Interviewer: Which surface of the target does this binder cover?

Designer: A patch of beta strands and adjoining loops on the Ig-like domain of mouse mucosal addressin cell adhesion molecule 1. All the structures and binding outcomes here are computational predictions, and none has been measured.

Interviewer: The target sequence is QSFQVNPPESEVAVAMGTSLQITCSMSCDEGVARVHWRGLDTSLGSVQTLPGSSILSVRGMLSDTGTPVCVGSCGSRSFQHSVKILVY

The starting minibinder, 92 residues long, is SLKKKMRKAKKLLRHFARAARVILRKPSSLKELRRFARSMKRLIKRLYKKLRKHRKFRRIYKRGMRKIRRARKNPRKVIRRYARLFRRLAAL

Structure prediction before any mutation:
């Protein structure tokens, strides 16, 4: 099983008025991993959830979007990755 | 109110200096580098208009801008010099 984030950095910069995608995915030997993003201000981004993955699309806005967290689970195991988004 | 303006400026300066580290750590495109450098320039010039009466801010700003002008052919060098200037101003 694997938990992957692309881009993998814990900090990303996005220019005002542009967009950035962060893809979080996980393989799970016991079935389909559950992957989701939390901690996102919905006015500043959108999420597309697919089997075993979740794609965060961030559009640079006037304010900070915070630090969204990707959570992936497979059986009893859970993994997390936080991303600080720096809008400039 | 000068104290409040300085506090707000420091927050923005630290934010952009941090973003500069992120931009410089990876093989950013020339377009991305130029865009970021323009954003840093716009910010610091706007802050200077509000804070020019602050003696230390003015002195550090003027010295830093001279160094940035000398690097203008190299976008990565420009961003590094803006980031240094931003960190020095945020430390006031």
């Amino acid at each position: 099983q694997s938990f992957q984030v692309n881009p993998p950095e814990s900090e990303v910069a996005v220019a005002m008025g542009t967009s950035l995608q962060i893809t979080c995915s996980m393989s799970c030997d016991e079935g389909v991993a559950r992957v989701h993003w939390r901690g996102l201000d919905t006015s500043l981004g959108s999420v597309q959830t697919l089997p075993g993955s979740s794609i965060l699309s961030v559009r640079g806005m006037l304010s900070d979007t915070g630090t969204p967290v990707c959570v992936g689970s497979c059986g009893s195991r859970s993994f997390q990755h936080s991303v600080k988004i720096l809008v400039y | 109110s000068l104290k409040k303006k300085m506090r707000k400026a420091k927050k923005l300066l630290r934010h952009f200096a941090r973003a500069a580290r992120v931009i410089l750590r990876k093989p950013s495109s020339l377009k991305e580098l130029r865009r970021f450098a323009r954003s840093m320039k716009r910010l610091i010039k706007r802050l200077y208009k509000k804070l020019r009466k602050h003696r230390k801010f003015r002195r550090i700003y003027k010295r830093g801008m001279r160094k940035i002008r000398r690097a203008r052919k190299n976008p990565r060098k420009v961003i590094r010099r803006y980031a240094r200037l931003f960190r020095r101003l945020a430390a006031l």

How do they meet?

Designer: From the binder's first helix, His15 and Arg18 lie against target Leu86. His15 also hydrogen-bonds to the backbone of target Val87, and Arg18 forms a salt bridge with target Glu11. Binder Val22 covers target Glu11, Val12 and Ala13, with binder Ile23 sharing Ala13. Binder Phe16 meets target Tyr88, as do Phe36 and Ser39 from the second helix, whose Arg35 rests on target Ala15.

Interviewer: What would you anticipate from the substitution F36W?

Designer: A large decline in predicted binding. Binder Phe36 sits against target Tyr88, and with tryptophan the binder cannot be placed reliably. The larger ring probably crowds the tyrosine. The starting design remains the incumbent, our best so far.

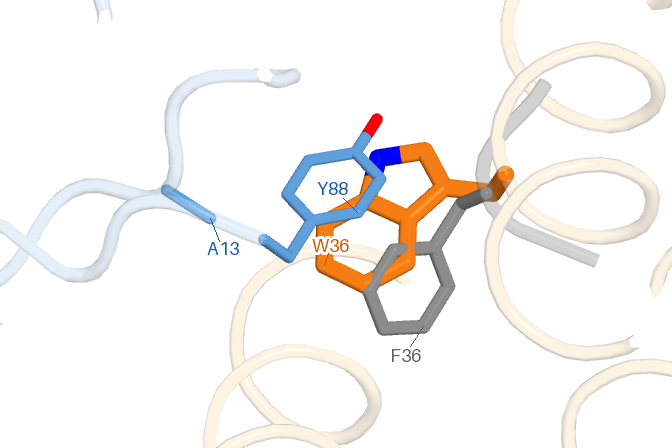
F36W near target Ala13 and Tyr88, with the old side chain gray, the new one orange and target residues blue. Here and below, any dashes link polar atoms that lie close in one sampled model; the text goes by what most predictions agree on, which may be fewer bonds.

Interviewer: Tell me what R21K does to the interaction.

Designer: Nothing notable; it is predicted to hold. Neither residue at this first-helix position keeps a contact with the target, and both are positively charged. Arginine stays.

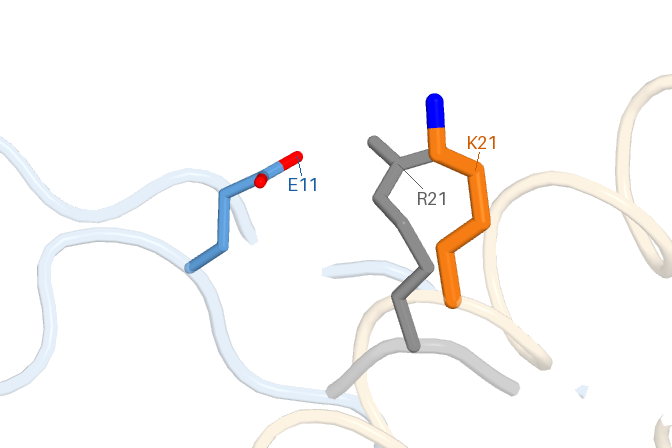
R21K with target Glu11.

Interviewer: Should E32L worry me or encourage me?

Designer: Binding is predicted to worsen, so glutamate stays. Binder Glu32, on the second helix, only grazes target Tyr88, yet the leucine variant has no dependable bound arrangement. That faint contact doesn't explain the loss.

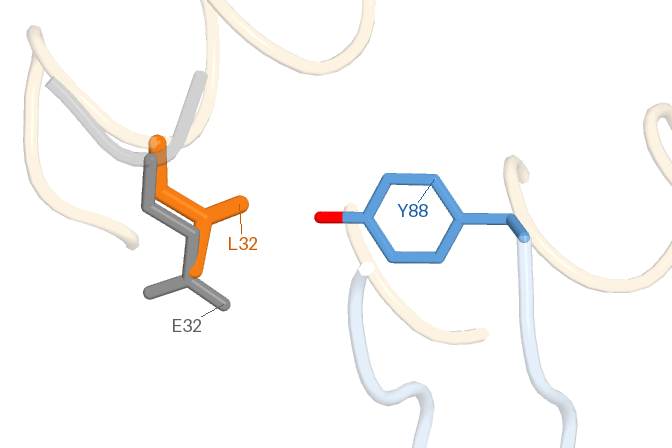
E32L with target Tyr88.

Interviewer: What does L43Q do to affinity?

Designer: It raises predicted affinity, and this variant becomes the incumbent. Neither side chain at this second-helix position touches the target consistently, but binder Ser39 gains a hydrogen bond to the backbone of target Tyr88. The benefit may be indirect, through how the helix settles.

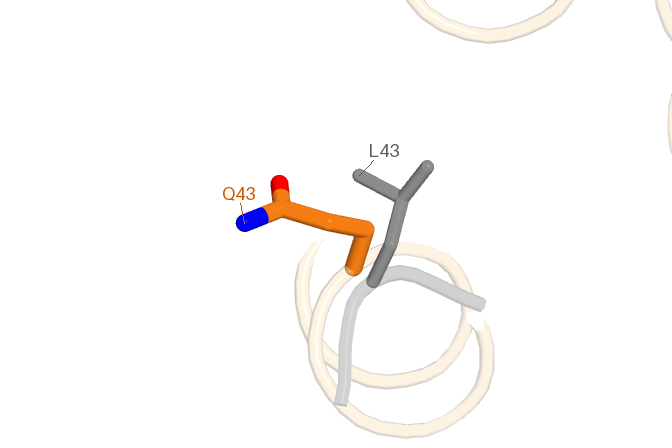
L43Q, with no target residue close enough to be drawn.

Interviewer: Does F36A do anything to binding?

Designer: Yes, it strengthens modelled binding and is carried forward. Alanine still touches target Tyr88, and now binder Ala19, Ile23 and Met40 reach that tyrosine too, although Ala19 leaves target Leu86. I infer that removing the phenyl ring lets the tyrosine settle between the two helices.

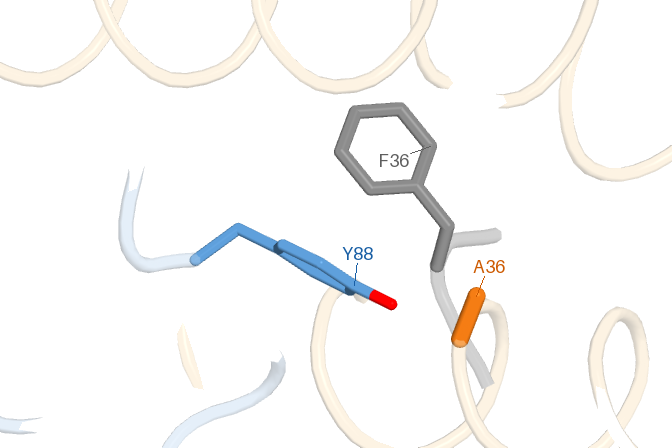
F36A with target Tyr88.

Interviewer: True or false: V22K strengthens binding.

Designer: False; predicted binding gets far weaker, so valine stays. Binder Val22 spans target Glu11, Val12 and Ala13, while lysine keeps only Glu11, adding a hydrogen bond to its backbone. Binder Arg35 gains contact with target Ala15, and binder Arg42 bonds to the backbone of target Met16, but these apparently cannot replace a compact nonpolar group lying on the strand.

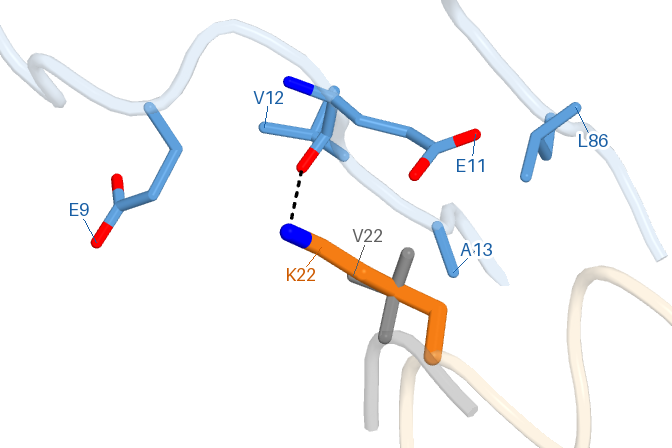
V22K with target Glu9, Glu11, Val12, Ala13 and Leu86.

Interviewer: What outcome would you expect from H15I?

Designer: A predicted improvement, giving a new incumbent. By this stage binder His15 only brushes target Thr65 and Leu86, whereas isoleucine rests against both. Its branched hydrocarbon plausibly suits the leucine and the threonine's methyl group better than a polar ring does.

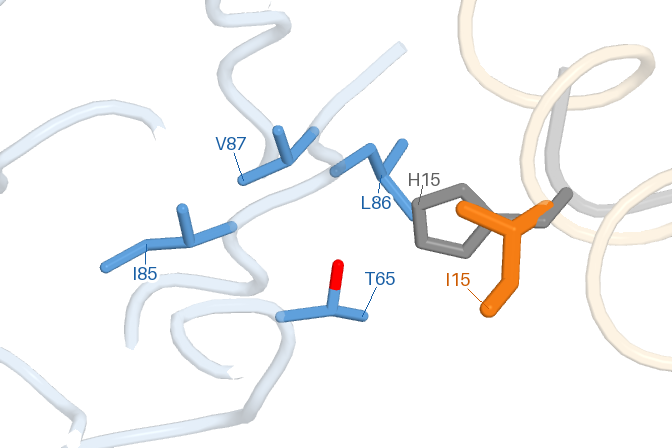
H15I with target Thr65, Ile85, Leu86 and Val87.

Interviewer: How does A19I affect the interaction?

Designer: It loosens the modelled interaction greatly, and alanine stays. Binder Ala19 touches target Tyr88, and isoleucine reaches target Leu86 as well. However, binder Ile15 loses target Thr65 and Leu86, and binder Met40 loses the tyrosine. The added bulk seems to prop the neighbours away from the surface.

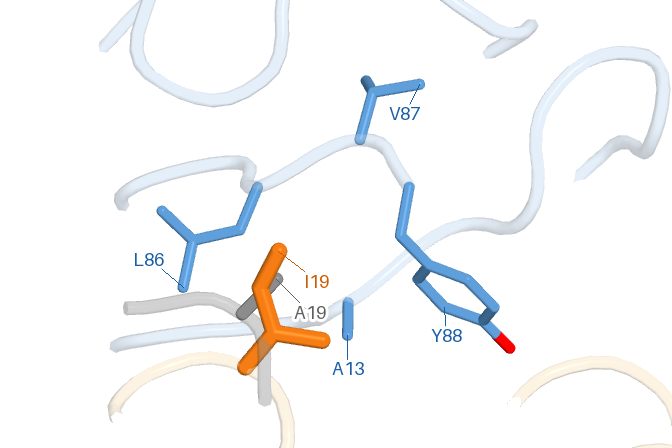
A19I with target Ala13, Leu86, Val87 and Tyr88.

Interviewer: Should I be hopeful or concerned about Q43W?

Designer: Binding is expected to worsen, so glutamine stays. In the current incumbent, binder Gln43 does reach target Tyr88 and hydrogen-bonds to its backbone. Tryptophan spreads across target Met16, Leu62 and Tyr88 but lacks that bond, and binder Ile15 slips off target Thr65. Wider coverage appears not to repay those losses.

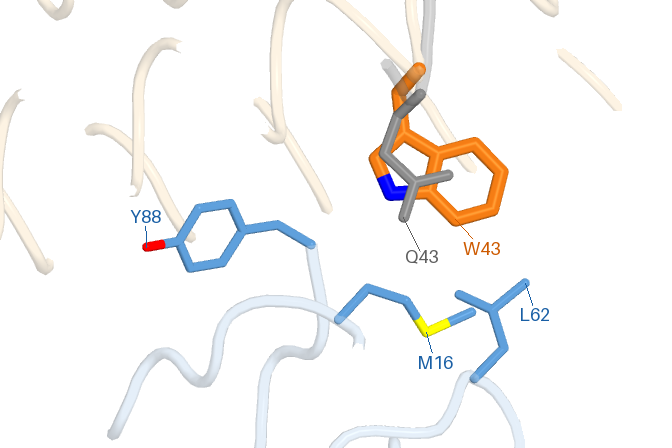
Q43W with target Met16, Leu62 and Tyr88.

Interviewer: What happens to affinity with Q43I?

Designer: Predicted affinity falls sharply, and the incumbent stands. Isoleucine cannot make glutamine's side-chain hydrogen bond and finds no lasting contact of its own. Binder Ile15, Ile23 and Met40 also lose target Leu86, Ala13 and Tyr88, respectively. Together with leucine and tryptophan, this suggests that the position prefers a flexible polar group near the target backbone.

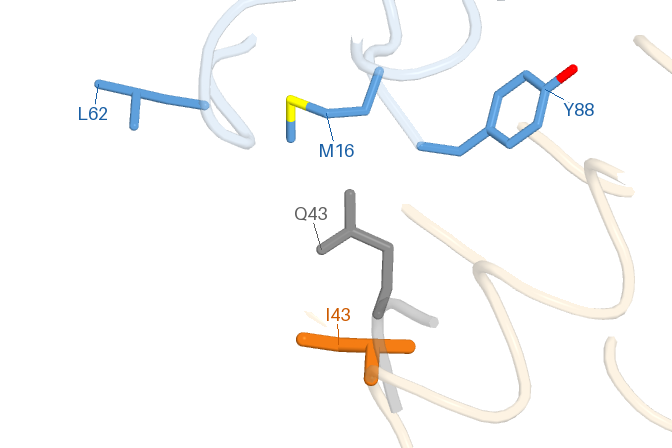
Q43I with target Met16, Leu62 and Tyr88.

Interviewer: Does I23F change binding at all?

Designer: Not really; it is computed to be neutral, and isoleucine stays. Binder Ile23 sits against target Ala13 and Tyr88, which phenylalanine merely skims. Target Leu86 trades binder Ile15 for Val22, and binder Arg18 loses its packing against target Lys84. The interface seems to rearrange without a net gain.

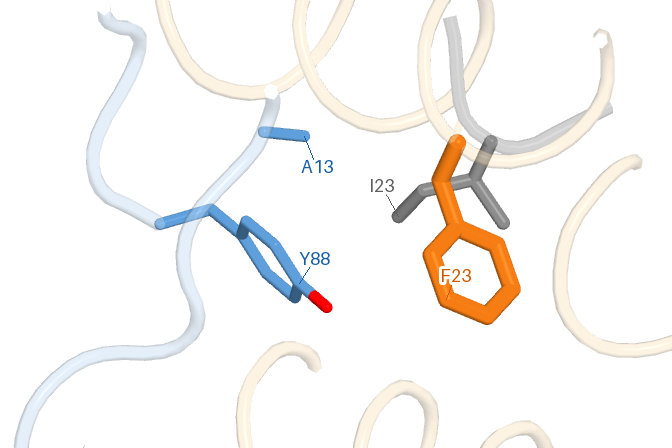
I23F with target Ala13 and Tyr88.

Interviewer: True or false: A36M improves binding.

Designer: False; modelled binding weakens, so alanine stays. Methionine also touches target Tyr88, but binder Met40 and Gln43 stop packing against it. As with phenylalanine and tryptophan, a larger side chain here probably occupies room that the tyrosine needs.

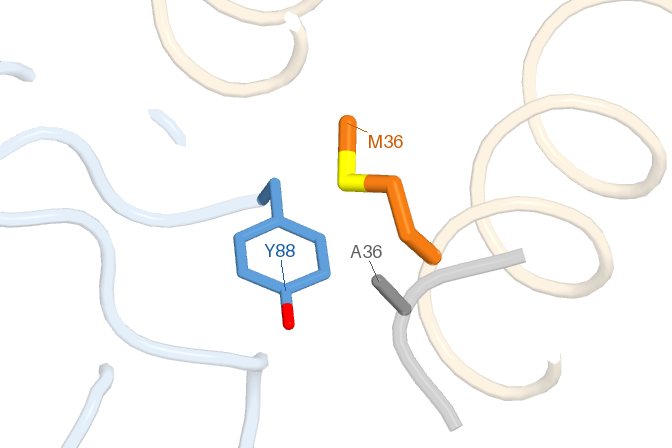
A36M with target Tyr88.

Interviewer: What would you anticipate with F16W?

Designer: Essentially no change in predicted binding, so phenylalanine stays. Binder Phe16 contacts target Leu62 and Tyr88, and tryptophan keeps only the tyrosine. Meanwhile binder Ile15 moves from target Thr65 to Ser63, and binder Gln43 picks up target Met16. The gains and losses may cancel.

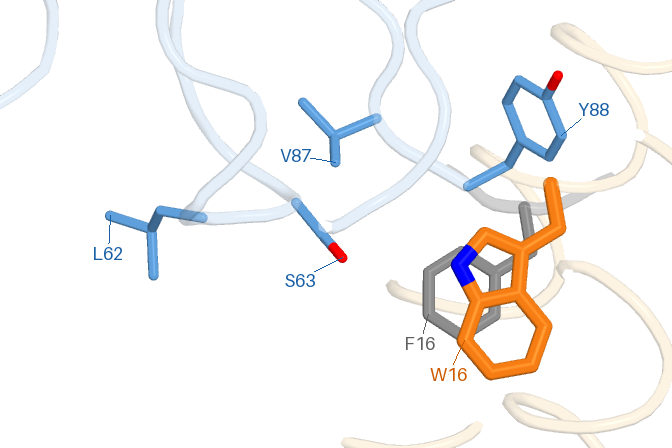
F16W with target Leu62, Ser63, Val87 and Tyr88.

Interviewer: Say what I15T does to the interaction.

Designer: It is expected to hold about level, and the incumbent stands. Threonine keeps isoleucine's contact with target Leu86 but gives up target Thr65, while binder Lys26 gains target Glu9. Threonine branches close to the backbone, as isoleucine does, which may preserve enough of the fit.

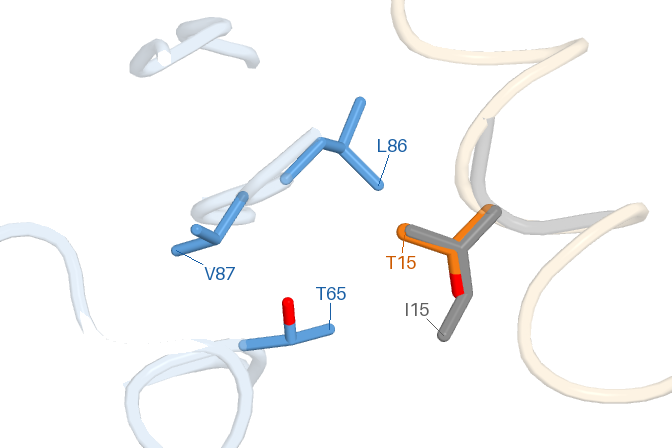
I15T with target Thr65, Leu86 and Val87.

Interviewer: Is A19V cause for worry or for hope?

Designer: Binding is predicted to worsen greatly, so alanine stays. Valine adds target Leu86 to alanine's contact with target Tyr88, but binder Ile15 loses target Thr65 and Leu86, and binder Ile23 loses target Ala13. Even this modest enlargement seems too much. Binder Arg35 gains target Ala15, as it does in several other weaker variants, so an added contact need not signal a better fit.

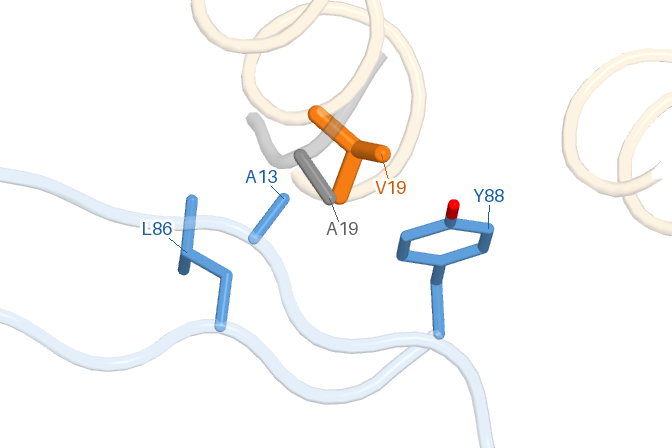
A19V with target Ala13, Leu86 and Tyr88.

Interviewer: What does R18K do to affinity?

Designer: Nothing meaningful; predicted affinity holds steady, and arginine stays. Both side chains form a salt bridge with target Glu11, lie against target Leu86 and sit near the like charge of target Lys84. Only arginine packs against that lysine, which apparently matters little.

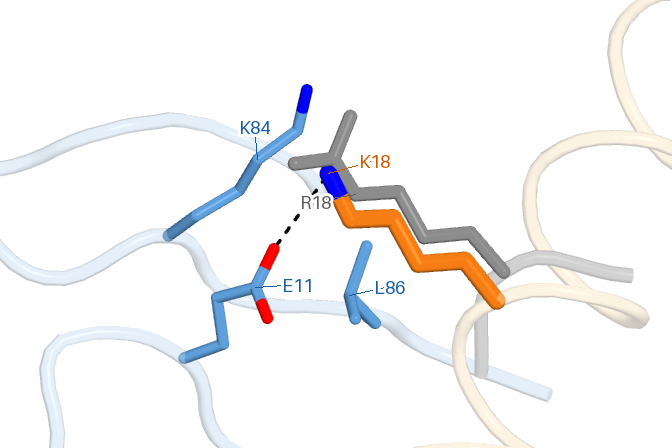
R18K with target Glu11, Lys84 and Leu86.

Interviewer: Which design comes out best overall?

Designer: The one carrying H15I, F36A and L43Q, which is predicted to bind far better than the start and has a confidently modelled interface. Its sequence is SLKKKMRKAKKLLRIFARAARVILRKPSSLKELRRAARSMKRQIKRLYKKLRKHRKFRRIYKRGMRKIRRARKNPRKVIRRYARLFRRLAAL

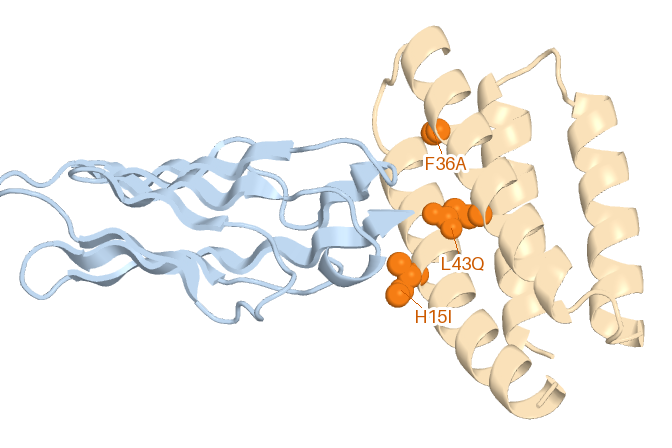
The whole final complex, with the target pale blue, the binder pale orange and the side chains that differ from the start as orange spheres.

Interviewer: So what does this target want from a binder?

Designer: The predictions favor a pocket around target Tyr88, lined by binder Phe16, Ala19, Ile23, Ala36, Ser39, Met40 and Gln43. Positions 19 and 36 do best as alanine, while polar Ser39 and Gln43 hydrogen-bond to the tyrosine's backbone. Positions 16 and 23 tolerate larger aromatic side chains without benefit.

Beside that pocket, they favor a branched residue at binder position 15 against target Leu86, and compact valine at 22 across target Glu11 to Ala13. Binder Arg18 and Arg25 pair with target Glu11, and lysine serves about as well at 18.

They argue against extra bulk at binder positions 19 and 36, lysine at 22, hydrophobic replacements for Gln43, and leucine in place of Glu32. Judge each side chain by its neighbours' contacts as well as its own, because several that touch more of the target come with losses elsewhere and weaker predicted binding.